# Mutating a minibinder against a DUF6957 protein

The target is a DUF6957 domain-containing protein from Pseudomonas sp. Leaf58.

Target sequence: MSTGKTDTLQRIADFLYGAGTRSMTGCSPERVEDMLALANQRFPHKSVCVVTDWIYAELEVSEEDRAVCLATGIEPVMIYSSSVVSDPRRPYFVGGWVRSTPMVSFTEGCLFESCNTIYLLQGPGTAKSVGADVIMSLQ

Starting binder: QRYRPYRIYFDEPLEESEKYSIYDATLEDLETGETRKVYVIAKDPEALDKLQGALQKARNPNGALGPDVFVIEASALDAAGDRLDRIKALALQ

Predicted starting complex, target first:
Amino acid sequence: MSTGKTDTLQRIADFLYGAGTRSMTGCSPERVEDMLALANQRFPHKSVCVVTDWIYAELEVSEEDRAVCLATGIEPVMIYSSSVVSDPRRPYFVGGWVRSTPMVSFTEGCLFESCNTIYLLQGPGTAKSVGADVIMSLQ
Amino acid sequence: QRYRPYRIYFDEPLEESEKYSIYDATLEDLETGETRKVYVIAKDPEALDKLQGALQKARNPNGALGPDVFVIEASALDAAGDRLDRIKALALQ
């Protein structure tokens, strides 16, 4: 096994299961129905995917790549979750895992907008800094 | 949509730590007999005890099989090429 593969695997494991992260609150359970209604009202043409045990992945990108992201209307942040709780337009996602596309906006402390999907971040989660190569290797 | 029968064969651990373990492994598609190299990342040893059962219920043998185990195709690590083009492509979706 090459040193490069072992290093990448360690970085993936640290992202998934490692400690040393920043806590985020997300949406309390009693607010989930209200936030679903708001997401559907605000973004009537996007799927709403409710996830738990989520990671707010802040991508380690060069200043040049960051500028490209901002120029195209995104931020270099993605959501990972091993636990899709609900996706009414795509019910076959329930019980599976997701990695989002980059963030378009983040509002209400729990509505993570990507290009085609709103991720409603249910319950507490974590924020982690991670290399783009690591999160893109999740497949 | 239907479940497919897979079996996993573990090699020696590549790393064992306080927070996770990493294994070299082989995934076999029992319908075709085809095999492929994977890596298994598990949050704790008890996650491995359930892995075979999770594989029988999974729509896809790759990725998170519950909150405590992740299965990665070895080829996904080899395809870790131009990250900029991938980020840009995702932005346009």

All structures and changes in binding described here are computational predictions, not experimental observations.

## L14E/F70M/L84I/L90Y

The variant L14E/F70M/L84I/L90Y is predicted to bind worse than the starting design. The binder's Phe70, on a strand, lies against target Leu16, Tyr80, Trp97 and Leu138, a largely hydrophobic patch well suited to an aromatic ring. Methionine keeps the backbone hydrogen bond to target Tyr17 but no longer reaches Trp97.

Elsewhere on the binder, Glu14 gives up leucine's contact with target Met1, Ile84 adds target Val61, and Tyr90 trades target Met136 for Thr101. The lost hydrophobic packing is a plausible cause, though no single mutation can be blamed.

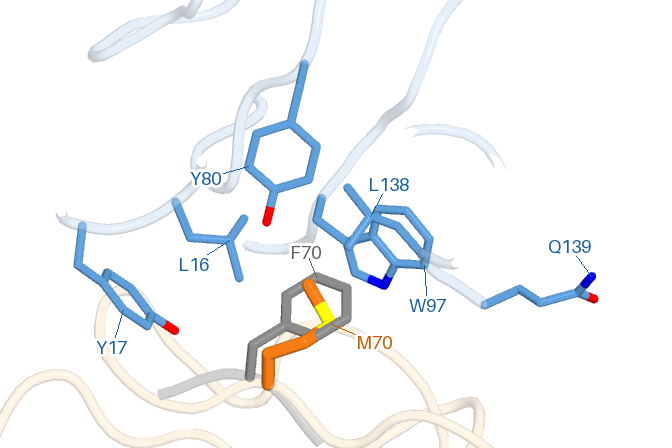
F70M beside target Leu16, Tyr80, Trp97 and Leu138, with the old side chain in gray, the new one in orange and target residues in blue. These views use one predicted model apiece and draw its polar contacts as dashes; some don't hold up in repeat predictions, and the text doesn't count them.

## L84D

L84D leaves predicted binding about the same. Leu84, in the binder's third helix, rests against target Asp65. Aspartate puts one negative charge near another, and the binder's Arg86 also loses touch with target Met136. Like charges usually repel, so the tolerance suggests that water can screen this spot. The mutation is not kept.

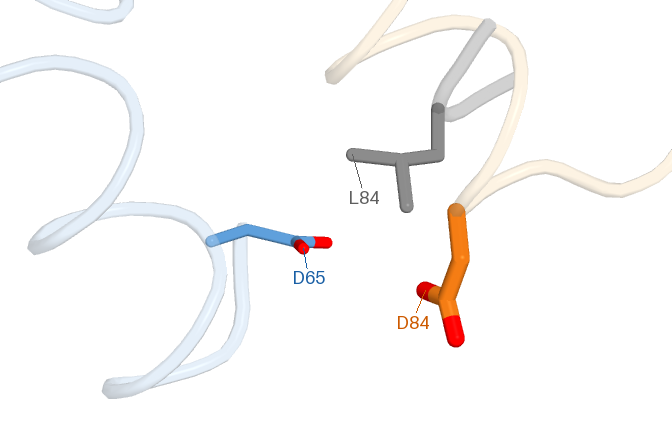
L84D next to target Asp65.

## R59L

The predicted effect of R59L is negative. From a binder loop, Arg59 donates a hydrogen bond to the backbone of target Tyr92. Leucine has no side-chain donor and finds no lasting contact. Losing that bond may explain the result, despite new contacts elsewhere with target Lys5 and Gln139.

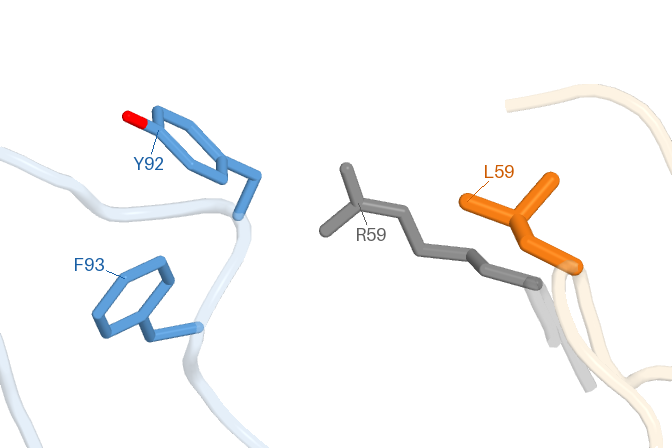
R59L near target Tyr92 and Phe93.

## L77W

L77W yields a poorer predicted binder. Leu77, in the binder's second helix, touches Leu9 on a target helix. Tryptophan spreads over Thr8 and Ile12 of that helix too, while the binder's Tyr20 loses target Tyr17. The bulky ring may shift how the binder sits, a reminder that touching more of the target need not mean fitting it better.

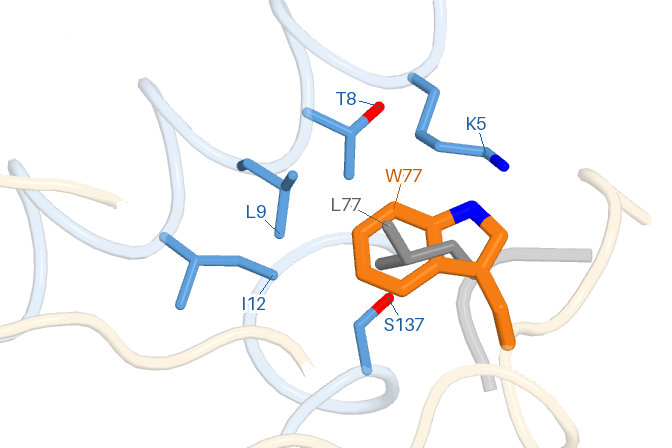
L77W against target Thr8, Leu9 and Ile12.

## L14T/I41V/A64P/P67A

The combination L14T/I41V/A64P/P67A is computed to be unfavorable. The binder's Ile41 extends from a strand to target Ile12, Ala13 and Tyr17, and valine, one carbon shorter, misses Ile12. Thr14 loses target Met1, Pro64 preserves alanine's contacts with target Ser82 and Trp97, and position 67 remains peripheral.

The binder's Ile22 also lets go of target Ala13, and its Glu15 of target Gln10. Thinner packing along this target helix could account for the loss, although the mutations cannot be separated.

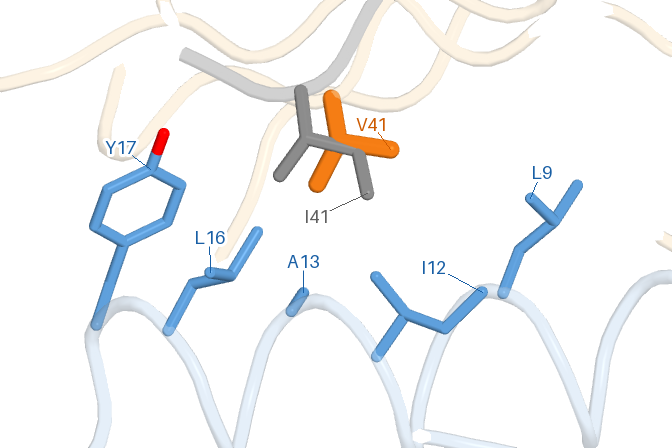
I41V facing target Ile12, Ala13 and Tyr17.

## R86E

R86E is predicted to bind better and becomes the best design so far. Arginine and glutamate both lie against target Met136, so the direct contact explains little. The gains are among neighbors in the binder's third helix: Arg83 forms a hydrogen bond to the backbone of target Met136, Leu84 reaches target Val61, and Ile87 reaches target Leu59. Farther away, binder Tyr20 loses target Tyr17.

Positions 83 and 86 are about one helical turn apart. Replacing a repulsive pair of arginines with opposite charges may help the helix settle against the target.

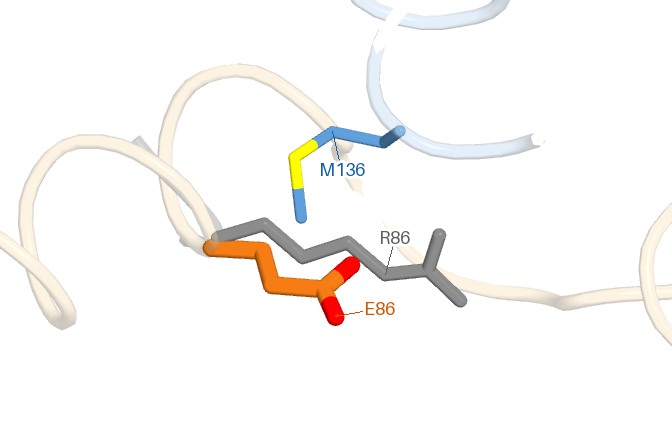
R86E beside target Met136.

## E15S/A42E/R59T/E73Q

Added to R86E, the set E15S/A42E/R59T/E73Q is computed to be roughly neutral and is not carried forward. Ser15 lacks glutamate's hydrogen bond to target Gln10, while Gln73 gains a backbone hydrogen bond with target Gln139. Position 42 only grazes target Tyr17 either way, and binder Arg83 loses its new hydrogen bond.

Thr59 makes no stable contact, but Arg59 is already only brushing target Tyr92 in this background. That may be why replacing it seems cheaper here than in R59L, though gains and losses could also be cancelling.

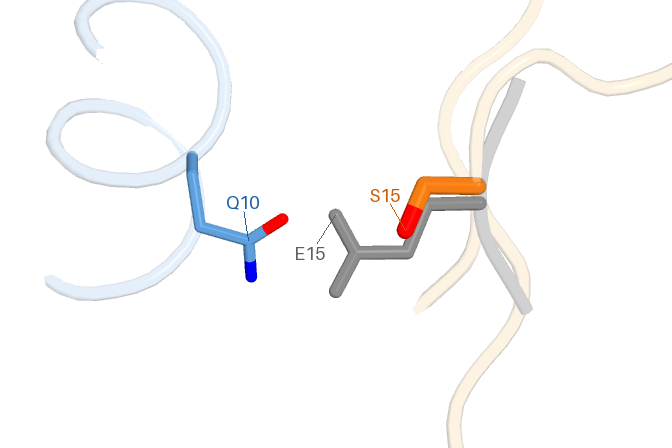
E15S near target Gln10.

## D44N/N62S/I72V/K88R

With D44N/N62S/I72V/K88R, the predicted effect is positive. These mutations join R86E in the best design so far, on which the following variants are built.

In the binder's third helix, Arg88 retains lysine's salt bridge with target Asp65 and leans on target Val68 in place of Cys69. On a strand, Val72 touches target Leu9 where isoleucine touched Ile12, and binder Leu77 picks up target Lys5. The loop residues Asn44 and Ser62 have little or no contact. Arginine's broad charged group suits a carboxylate partner, but the gain belongs to the set as a whole.

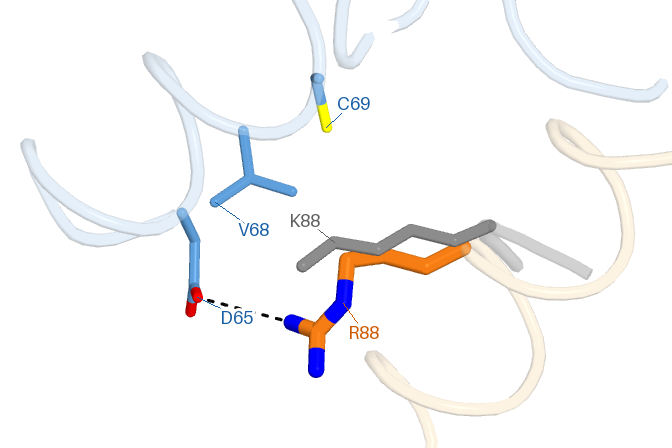
K88R with target Asp65, Val68 and Cys69.

## D24T

D24T makes no appreciable difference to predicted binding and is left out. Neither aspartate nor threonine at this binder strand position holds a contact with the target, so the lost charge probably has little to act on.

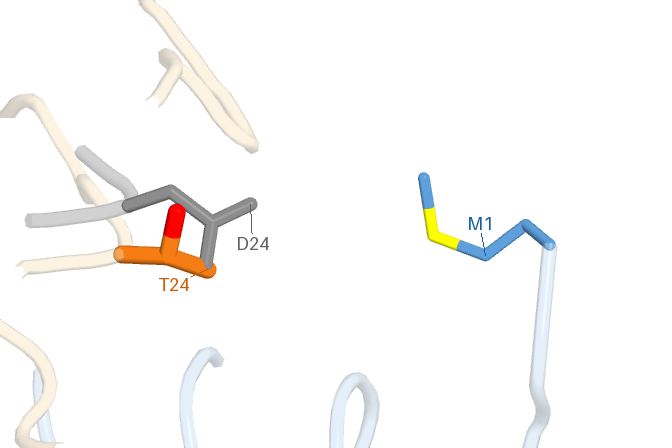
D24T in the vicinity of target Met1.

## E73D

Predicted binding is essentially unchanged by E73D, which is also set aside. The mutation shortens a side chain on a binder strand while keeping its charge, and neither version engages the target consistently.

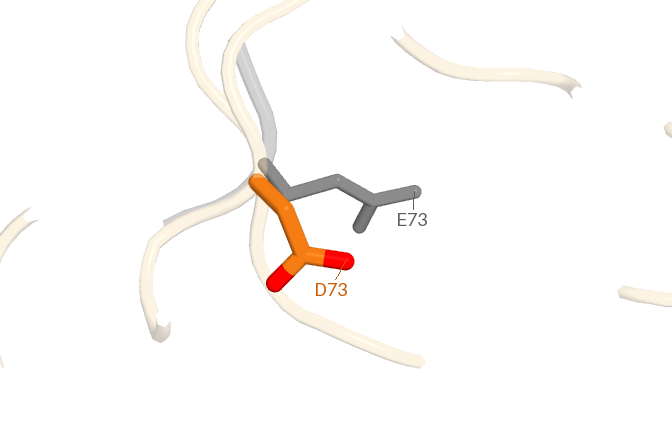
E73D, with no target residue close enough to be drawn.

## G81I

G81I is predicted to bind worse. Neither residue in this binder loop has a persistent target contact, yet in the adjoining helix Arg83 loses target Ala132 and Met136, and Leu84 loses target Val61. Glycine allows backbone angles that branched isoleucine resists, so the loop may no longer position the helix as well.

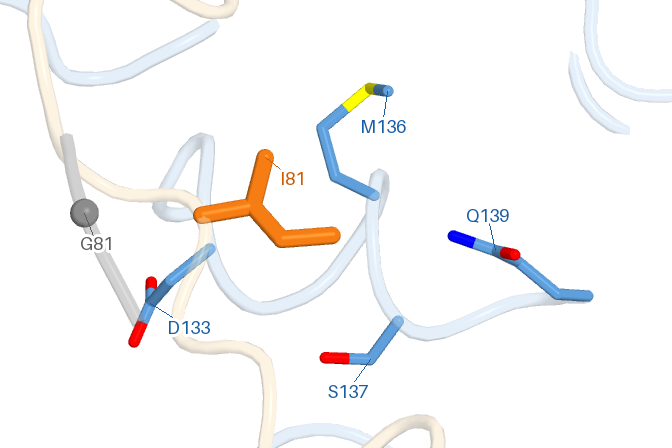
G81I near target Asp133, Met136, Ser137 and Gln139, with the old binder laid onto the new pose.

## E15A

E15A is about as good a predicted binder as the best design so far, which stays in place. Alanine on this binder strand still touches target Gln10 but cannot hydrogen bond to it. As the earlier Ser15 variant hinted, the bond seems dispensable, perhaps because water can satisfy both partners equally well.

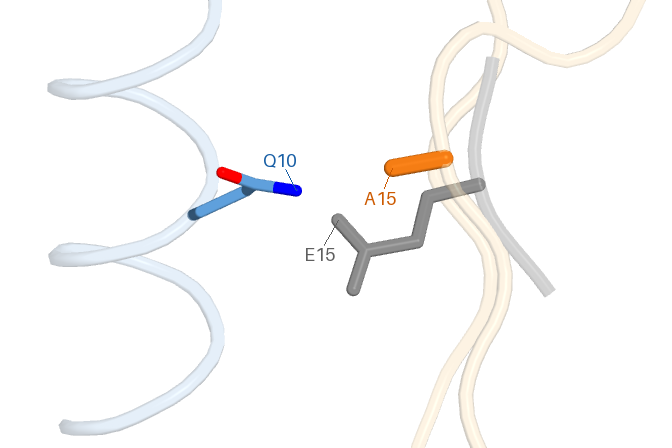
E15A beside target Gln10.

## L14A/L77Q/R83W/L84I

The predicted effect of L14A/L77Q/R83W/L84I is negative. Arg83 stretches along target Ala132, Asp133 and Met136, placing a positive charge near an acidic residue. Tryptophan keeps only Ala132 of these and turns to target Val61, which position 84 loses on becoming isoleucine.

Gln77 retains target Leu9 but drops Lys5 and Thr8, Ala14 falls short of target Met1, and binder Ile87 loses target Ala132. With packing reduced in several places, the cost cannot be pinned on one mutation.

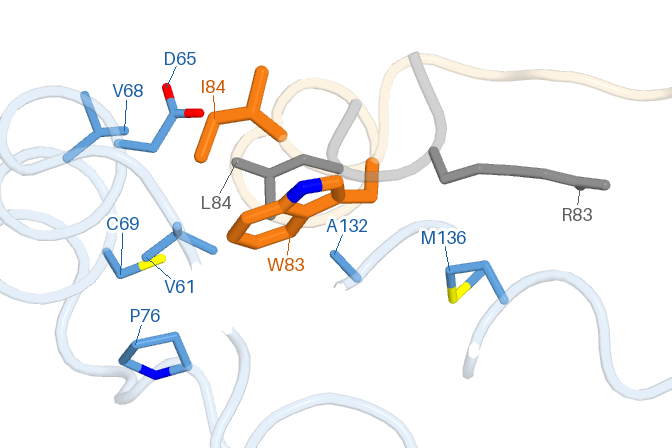
R83W and L84I among target Val61, Asp65, Ala132 and Met136, with the old binder laid onto the new pose.

## I22L/G63A/V72P/E86D

I22L/G63A/V72P/E86D is computed to be strongly unfavorable. The variant cannot be placed reliably on the target, so its contacts are unknown. Beforehand, the binder's Ile22 sits against target Leu9, Gln10 and Ala13, and Val72 against Leu9, while Gly63 and Glu86 make only glancing contact. Proline at 72 removes a backbone hydrogen bond donor from a strand and could disturb the fold, but any of these mutations may contribute.

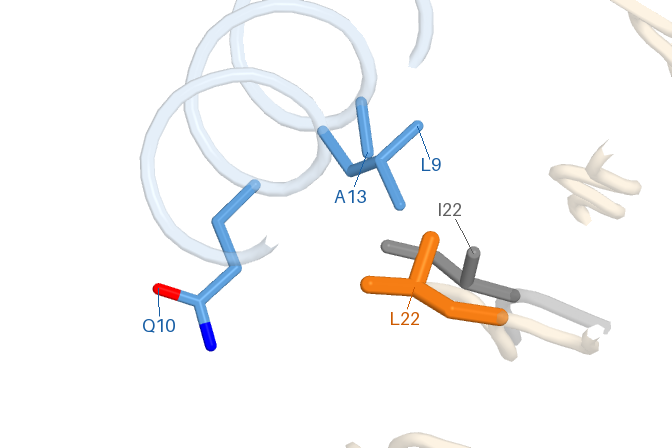
I22L with target Leu9, Gln10 and Ala13.

## G63A

G63A alone is predicted to bind far worse, so it could be enough to explain the previous result. Gly63, in a binder loop, merely skims target Trp97 and Gln139, and alanine makes no lasting contact. The damage appears nearby: binder Ala64 loses target Ser82, and Phe70 loses both target Tyr80 and its backbone hydrogen bond to target Tyr17. The loop probably needs a shape, or a tight space, that glycine fits and even an added methyl group upsets.

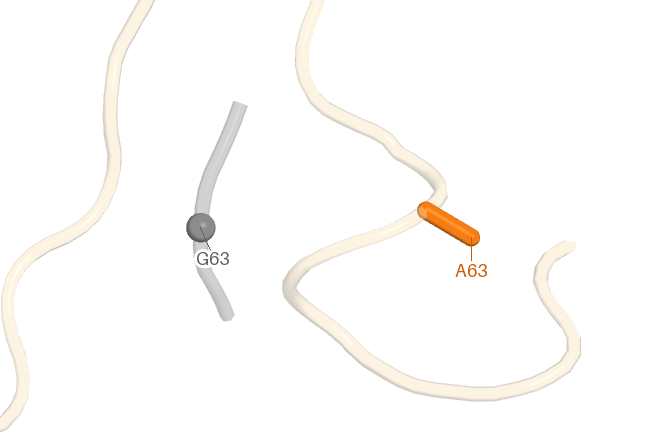
G63A, with the old binder laid onto the new pose and no target residue close enough to be drawn.

## K19N/P67F/V69Y/R83P

K19N/P67F/V69Y/R83P gives a much poorer predicted binder. The mutated positions reveal little: Asn19 and Phe67 stay marginal, Tyr69 keeps valine's backbone hydrogen bond to target Tyr17, and Pro83 touches the same target residues as arginine, although without its charge.

However, binder Ala64 leaves target Ser82 and Trp97, and Phe70 again loses its bond to target Tyr17. Binder Leu65 now meets target Tyr80 and Trp97, and Phe70 adds target Ile12. This suggests a costly rearrangement of the segment from 64 to 70, without showing which mutation drives it.

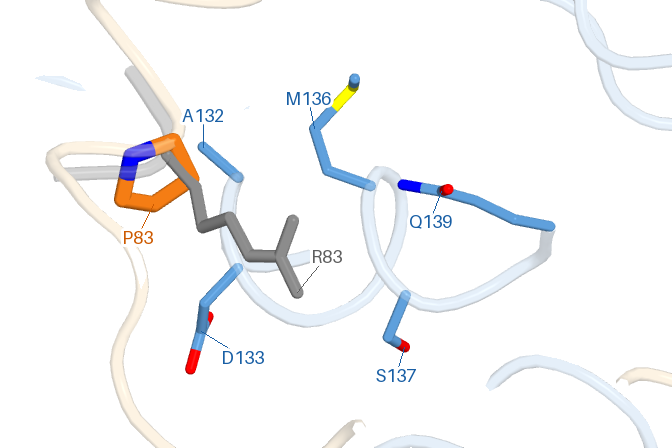
R83P beside target Ala132, Asp133 and Met136.

## K43R/A64S/L77I/E86L

For K43R/A64S/L77I/E86L, the predicted effect is strongly negative. Arg43 still touches target Tyr17, and Ser64 still touches target Ser82 and Trp97. Ile77 loses target Lys5, and Leu86 loses glutamate's faint contact with target Met136.

In the binder's third helix, Arg83 releases target Ala132 and Asp133, and Leu84 releases target Val61. That fits the idea that Glu86 helps seat this helix, but the contacts do not fully explain so large a drop.

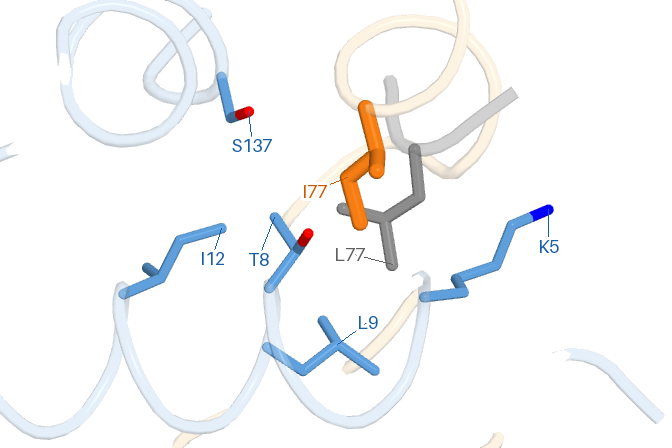
L77I facing target Lys5, Thr8 and Leu9.

## E15S/P67H/F70R/L92T

The variant E15S/P67H/F70R/L92T is predicted to bind much worse. Arg70 hydrogen bonds to target Tyr80 and still touches Leu16 and Trp97, but loses the packing against Tyr80 and Leu138 and the backbone bond to Tyr17. Binder Ala64 again leaves target Ser82 and Trp97.

His67 gains hydrogen bonds to target Tyr17 and Ser82, Ser15 gives up the bond to target Gln10, and Thr92 stays out of contact. A charge in the hydrophobic patch is a likely liability that the new polar bonds do not repay, although F70R is not tested alone.

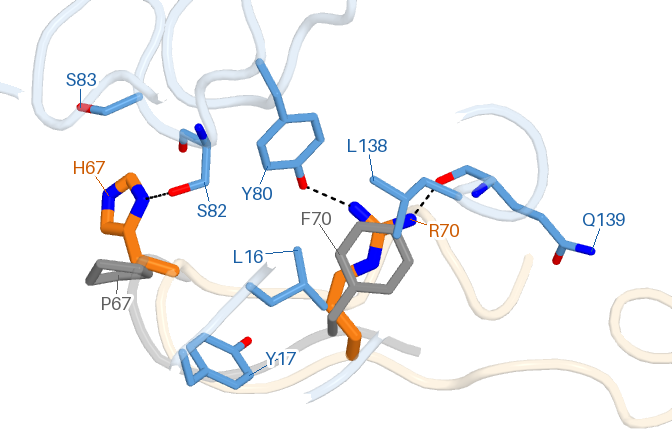
F70R and P67H among target Leu16, Tyr17, Tyr80, Ser82 and Leu138.

## The final design

The best design overall is D44N/N62S/I72V/R86E/K88R. It is predicted to bind better than the starting design, and its interface is modelled with confidence.

Final binder: QRYRPYRIYFDEPLEESEKYSIYDATLEDLETGETRKVYVIAKNPEALDKLQGALQKARNPSGALGPDVFVVEASALDAAGDRLDEIRALALQ

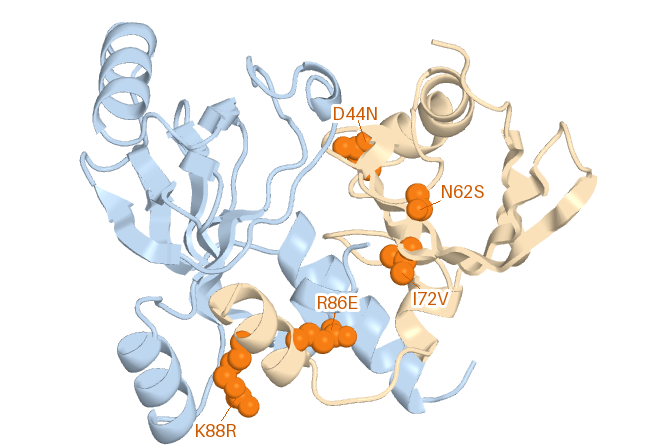
The final complex, with the target in pale blue, the binder in pale orange and the side chains that differ from the start as orange spheres.

## What this target wants from a binder

Along the target helix running from Lys5 to Tyr17, the predictions favor moderately sized hydrophobic side chains, supplied by binder Ile22, Ile41, Val72 and Leu77, with Tyr20 and Tyr39 alongside. Leu14 covers target Met1, and Asp78 pairs with target Lys5. Tryptophan at 77 is disfavored, whereas the hydrogen bond from Glu15 appears optional.

At the target patch of Leu16, Tyr80, Trp97 and Leu138, they favor the aromatic Phe70, the small Ala64 nearby, and backbone hydrogen bonds from binder positions 69 and 70 to target Tyr17. Methionine and arginine at 70 appear only in poorer predicted binders, though always with other mutations.

In the binder's third helix, the favored arrangement has Ile87, Leu90 and Ala91 on a largely nonpolar target surface that includes Leu59, Ile74, Pro102 and Met136. Arg83 lies by target Asp133, glutamate occupies position 86, and a positive side chain at 88 pairs with target Asp65.

Finally, the predictions argue against replacing binder Gly63 or adding bulk at Gly81. Both hardly touch the target, yet they appear to position the residues that do.